# Side-chain changes in a minibinder against YbeY

The target is endoribonuclease YbeY from Alphaproteobacteria.

Target sequence: MIDLFFDDISKFKKTEVTKLIRTSIDVGIEEMQFKKKYYLSIFVTNDINMKKINFKYRKKNKTTNVLSFPQNEIRPVGKSSLTILGDIVISLEKIYEESLDQGKQFYNHLSHMIIHSLLHLLGYNHDTKKNFEIMKKKEITILSKMSISSPYK

Starting binder: MPPLRLSASYTPAEWGEQILIHLRPARFMENAEENKASIIRSAREQFERDRAAGLLSEEKARLIERVIELFAQ

Here is the predicted structure of the unmutated complex.
Amino acid sequence: MIDLFFDDISKFKKTEVTKLIRTSIDVGIEEMQFKKKYYLSIFVTNDINMKKINFKYRKKNKTTNVLSFPQNEIRPVGKSSLTILGDIVISLEKIYEESLDQGKQFYNHLSHMIIHSLLHLLGYNHDTKKNFEIMKKKEITILSKMSISSPYK
Amino acid sequence: MPPLRLSASYTPAEWGEQILIHLRPARFMENAEENKASIIRSAREQFERDRAAGLLSEEKARLIERVIELFAQ
């Protein structure tokens, strides 16, 4: 289950962004063979709010493209039938600017950032060269299933 | 923010799941502390209604109350 929350994104089409986010997550979940029932929240916002969030939780007084918040809260009672993956926060403005700077189509860059964040919630990281190459390969595979060419040069 | 939906037919774990999935995104919204307080208050009010209606066993009521108070802290 995916919950989407929108801040003011006035210059972007909410319906198109929603469809792309849901497709990117669904393809990524299927490729990663994640079989459990899951919950994921995605907060789609602008640079002003992203800067506030990034400062509050990362102590960085600047905007960024995405933030990932894995589930690490202790559950109070009993077994859960639902796996809470966590939350993704996305600045559409920052992703759009990056797509222009890098010569990428906006929706392709957005899909890559969503898939990158999803892999972080599934326990992947890029803290070593080996881990970076593993994560990169997974991203390329998932994007190729969406007919998106590798974002890596 | 969508309304918190809780039912006397939910297990104590399901009460916790519903509260948690509302609390997590509320952190990113304006007035995060007020939103947390509102979510917890809604859970307490629904719990008290269900308890007063005789819909909860003693054990289930004790577990649900503990779940709510853990998130309130």

Every structure and binding effect described here is computed, not measured.

## Helix 1 and the loops around it

The first candidate makes E17->D, R27->I and F71->M. Of the two designs, the starting one is the better predicted binder, so it stays the running best. Binder D17 adds a salt bridge to target R75, but binder R24 loses one to target E73. I27 trades the salt bridge with target D87 for a backbone hydrogen bond to target Y57, and M71 lets go of target P76. The losses presumably outweigh the gains.

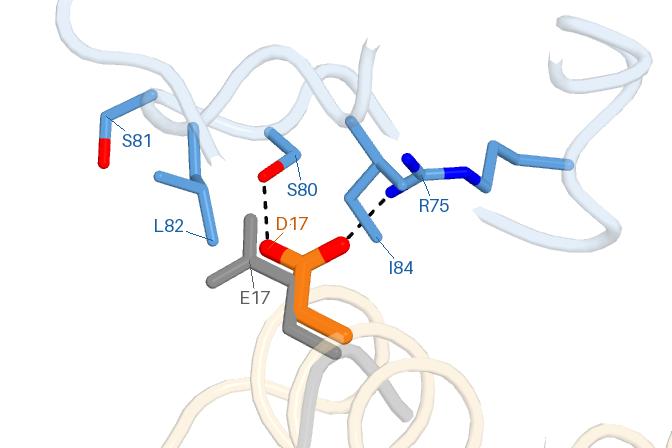
E17->D near target R75, S80 and L82, with the old side chain gray, the new one orange and target residues blue. The close-ups each come from a single predicted structure, whose polar contacts are dashed; the text counts only contacts that most of the models share.

With A13->I, F28->T and F71->W, the predicted interaction suffers badly. The variant cannot be placed reliably, so there are no new contacts to read. The original binder F28 lies against target F43, I53, Y57, F69, D87 and V89. A small, polar threonine would fill that mostly hydrophobic pocket poorly, though the other changes may contribute.

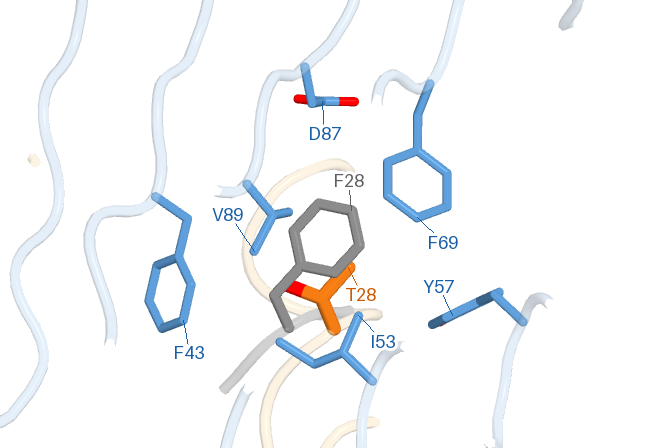
F28->T, overlaid on the earlier pose, among target F43, I53, Y57 and F69.

If M1->V, I21->M and R24->K are made, binding is expected to be far poorer. Again no trustworthy arrangement emerges. In the running best, R24 hydrogen-bonds to target Q71 and the backbone of F69 and P70, and pairs with target E73 and D87. Lysine keeps the charge but lacks arginine's broad fan of donors, making it one plausible cause.

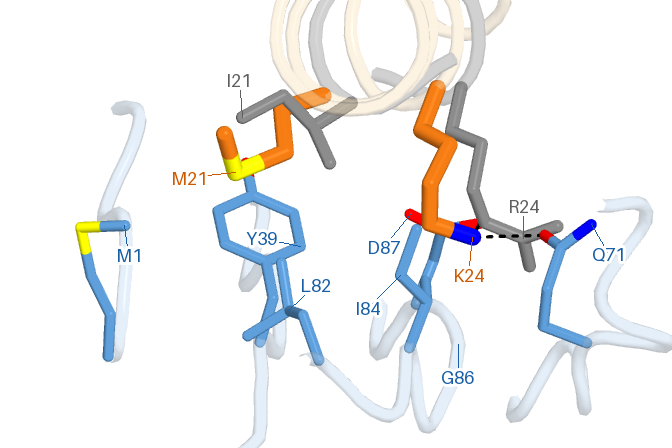
R24->K and I21->M near target Y39, Q71, I84 and D87.

A candidate with P2->R, M29->R and L63->E is predicted to associate more readily than the running best. Binder residue 2 leaves target F5 to rest on target M1 and form a salt bridge with D3, an acidic strand residue well matched to arginine. Binder residue 29 moves from target F5 to F43, E63 makes no lasting contact, and binder I21 gains a backbone hydrogen bond to target Y39. The credit cannot be divided, and all three changes carry forward.

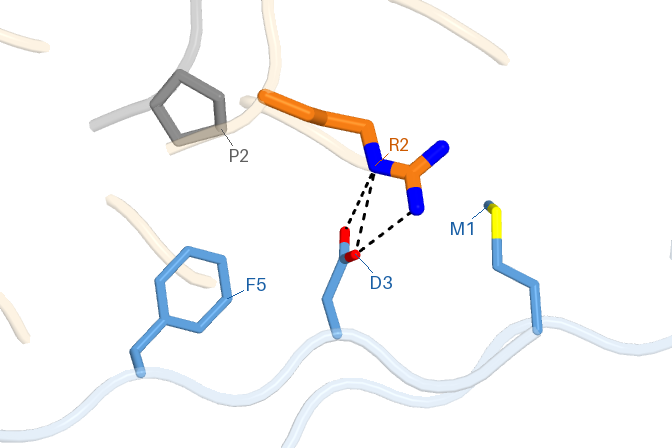
P2->R beside target M1, D3 and F5.

## The middle of helix 1

L20->Y comes out weaker than the running best in predicted binding. The tyrosine keeps leucine's contact with target I84 and adds packing and a hydrogen bond to target Q71. These contacts do not explain the drop.

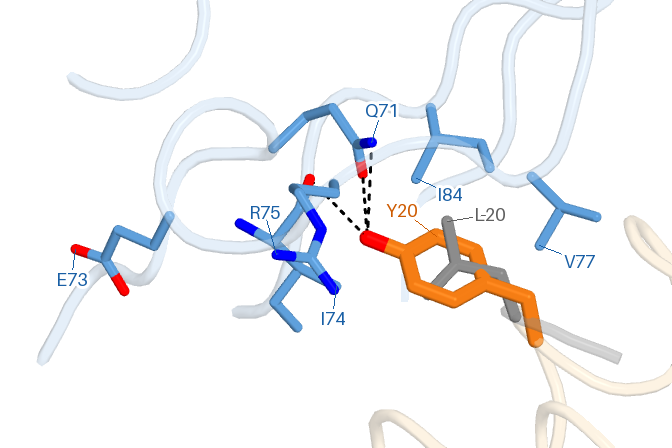
L20->Y near target Q71, R75 and I84.

With F28->H, E63->N and F71->Y, the modelled grip is looser than before. Binder H28 hydrogen-bonds to target D87 but no longer reaches target I53 or Y57. N63 stays out of contact, and Y71 swaps packing against target P76 for a hydrogen bond to the backbone of target I74. Binder R24 also loses its hydrogen bond to target Q71. The pocket probably prefers a larger, nonpolar ring, although that change is not isolated.

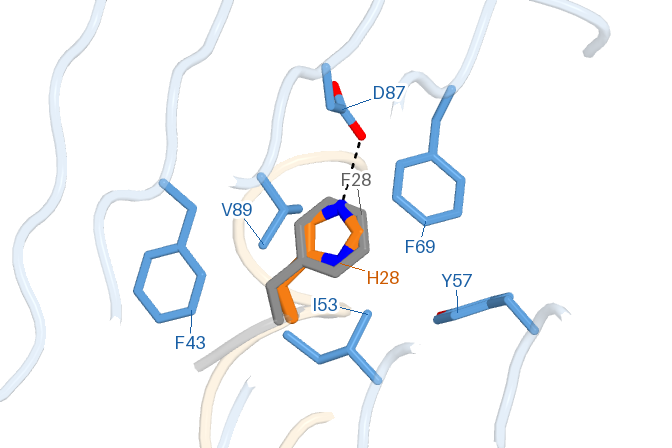
F28->H among target F43, I53, Y57, F69 and D87.

Between the running best and a candidate with R2->I, I21->M and P25->F, the running best is by far the better predicted binder. I2 gives up the salt bridge to target D3, and M21 keeps its packing but loses the backbone hydrogen bond to target Y39. F25 reaches target F43 as well as F5, while binder V67 and L70 come away from target V77 and P76. The bulky ring may shift how the binder sits.

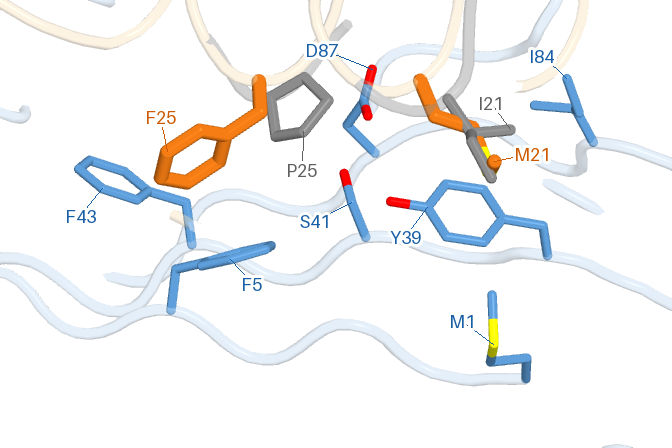
P25->F and I21->M near target F5, Y39, F43 and I84.

With E17->D alone, the predicted interaction benefits. The shorter acid keeps its contacts with target S80 and L82 and adds a salt bridge to target R75, suggesting that it places its charge better against this loop. Binder A13 and L20 also gain contacts, though binder F71 leaves target P76. D17 carries forward, and the first candidate's setback probably came from its other changes.

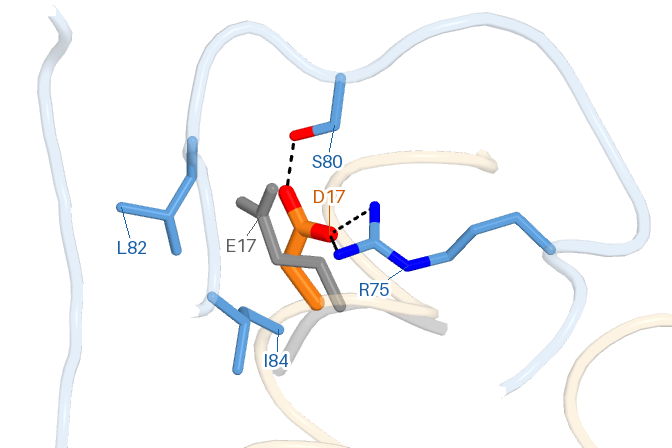
E17->D beside target R75, S80, L82 and I84.

If I21->A is made, binding is expected to be poorer. Alanine retains the packing and backbone hydrogen bond with target Y39 but cannot reach target I84. A larger hydrophobic side chain seems needed to span both, and a new contact between binder P25 and target S41 does not compensate.

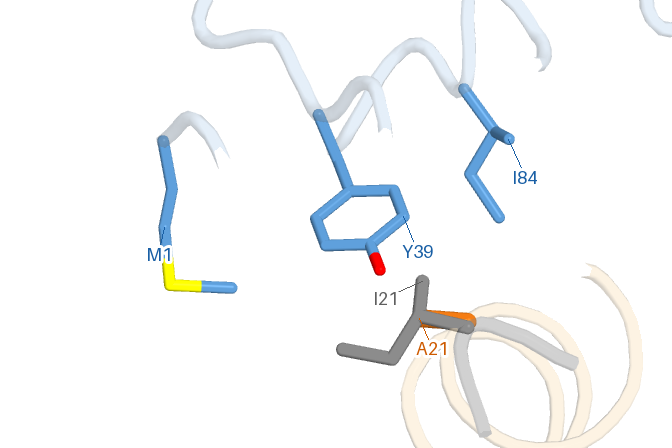
I21->A near target M1, Y39 and I84.

## Helix 3 against the target's loop

The candidate with E63->L, L70->E and F71->Y is predicted to associate more readily than the running best. Binder Y71 rests on target P76, which F71 had left, and E70 touches that proline just as leucine did. Residue 63, leucine again, still only grazes target V77. On helix 1, A13 gains target K79, and D17 gains a hydrogen bond to the backbone of target S80 while leaving L82. Aromatic rings stack well on proline, which may be part of the benefit. All three changes are kept.

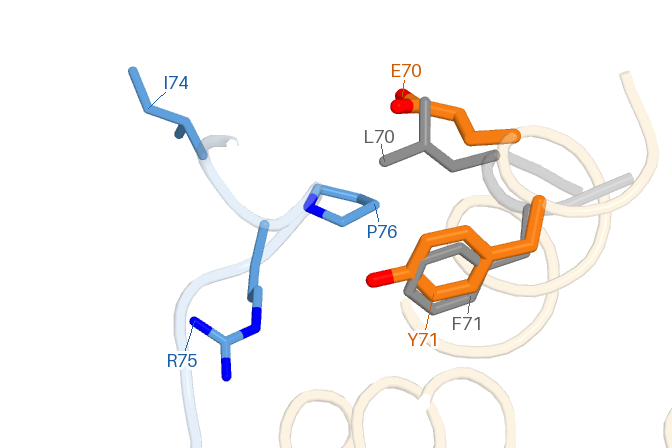
L70->E and F71->Y beside target I74, R75 and P76.

Against the new running best, Y71->T is computed to bind more weakly. Threonine makes no lasting contact with target P76, which supports a role for the ring. The recently gained contacts of binder A13 and D17 also disappear, so the effect may extend beyond helix 3.

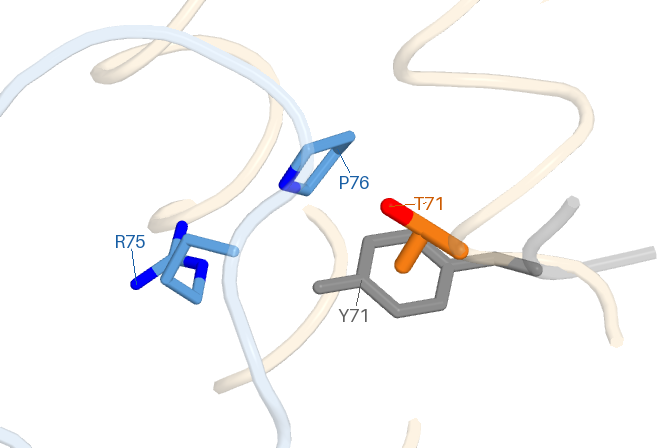
Y71->T beside target R75 and P76.

## The polar center and the rim

After R24->H, the modelled grip is much looser than before. Histidine still touches target Q71 and hydrogen-bonds to target D87. However, it loses the D87 salt bridge and the hydrogen bonds to Q71 and the backbone of target F69 and P70. Shorter and mostly neutral, it apparently lacks the reach and charge this site calls for.

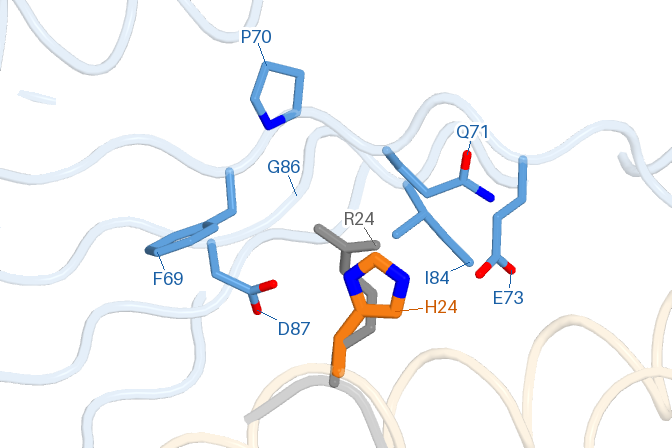
R24->H among target F69, P70, Q71 and D87.

Next come A13->E, I21->A and E70->L, and the running best is much the better predicted binder of the pair. Binder E13 moves from target K79 to V77, G78 and S80, while binder D17 loses part of its hold on target S80 and its contact with I84. A21 again falls short of I84, and L70 stays on target P76. I21->A is already unfavorable alone, and disturbing the loop contacts may add to the cost.

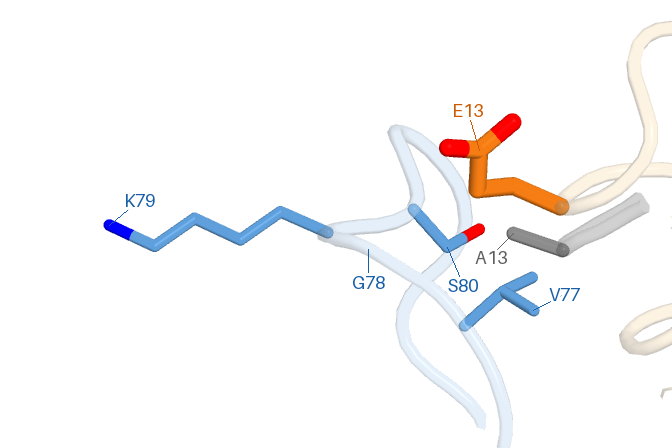
A13->E beside target V77, G78, K79 and S80.

With R2->P, A13->D and V67->N, the predicted interaction suffers severely. No dependable complex is found, so only the old contacts offer clues. Proline cannot make arginine's salt bridge to target D3, and the other changes put polar groups where nonpolar ones met target K79 and V77. Any of these could matter.

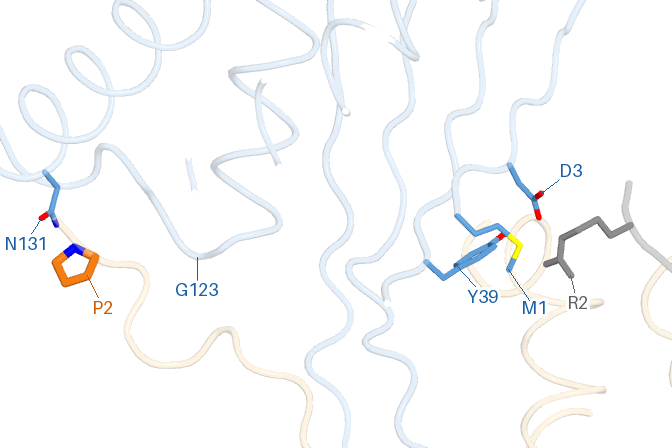
R2->P, overlaid on the earlier pose, near target M1, D3 and Y39.

If R24->I is made, binding is expected to be far poorer. Isoleucine only leans on target Q71, with all of arginine's hydrogen bonds and its salt bridge to target D87 gone. Together with the histidine result, this suggests that packing cannot replace the polar network.

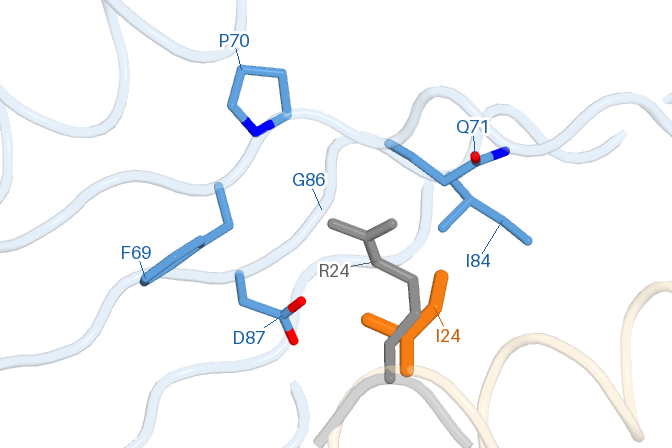
R24->I among target F69, P70, Q71 and D87.

The L20->N candidate is predicted to associate about as readily as the running best, which stays unchanged. Asparagine keeps target I84, leaves target R75 and hydrogen-bonds to target Q71. Tyrosine also bonded to Q71 and fared worse, so bulk may matter more than polarity here.

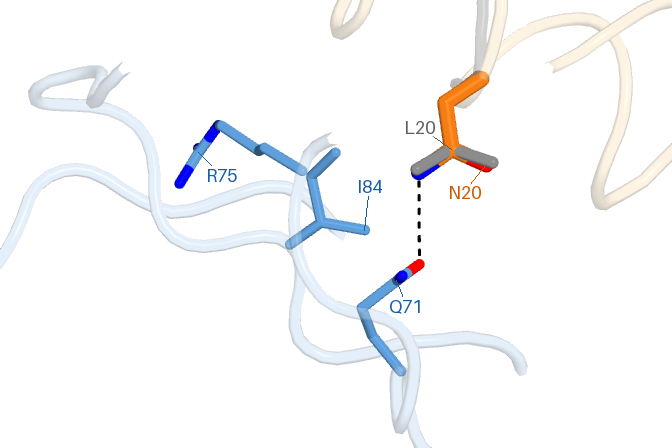
L20->N near target Q71, R75 and I84.

Set against the running best, A13->E, R66->E and Y71->L give weaker predicted binding. E13 keeps the contact with target K79, but E66 loses arginine's hydrogen bond to the backbone of target P76, and L71 leaves that proline and merely brushes target R75. Binder D17 also loses some contact with target S80. Helix 3 releasing the loop is a reasonable explanation, though no change is isolated.

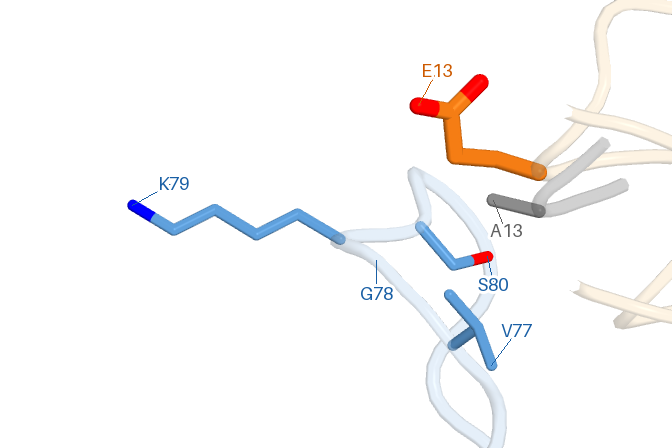
A13->E near target V77, G78, K79 and S80.

## The whole interface

The best design overall comes from the candidate with E63->L, L70->E and F71->Y. It differs from the start by P2->R, E17->D, M29->R, L70->E and F71->Y, and is predicted to bind far better, with a confidently modelled interface.

Final binder: MRPLRLSASYTPAEWGDQILIHLRPARFRENAEENKASIIRSAREQFERDRAAGLLSEEKARLIERVIEEYAQ

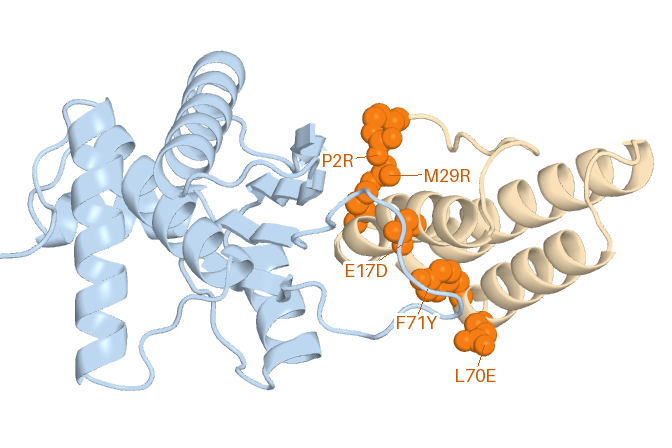
The final complex, with the target pale blue, the binder pale orange and side chains that differ from the start as orange spheres.

The predictions favor a binder anchored by helix 1. The clearest preferences are arginine at 24 for target D87, Q71 and the nearby backbone, isoleucine at 21 to span target Y39 and I84, and aspartate at 17 for target R75 and S80. On helix 3, they favor tyrosine at 71 against target P76. Candidates with several changes also suggest keeping phenylalanine at 28 in the hydrophobic pocket, arginine at 2 near target D3, and arginine at 66 for the backbone of target P76.

Binder position 20 accepts leucine or asparagine, but tyrosine is disfavored. The predictions also argue against replacing binder R24, shrinking residues 21 or 71 and, less certainly, putting a polar residue at 28 or enlarging residues 13 or 25.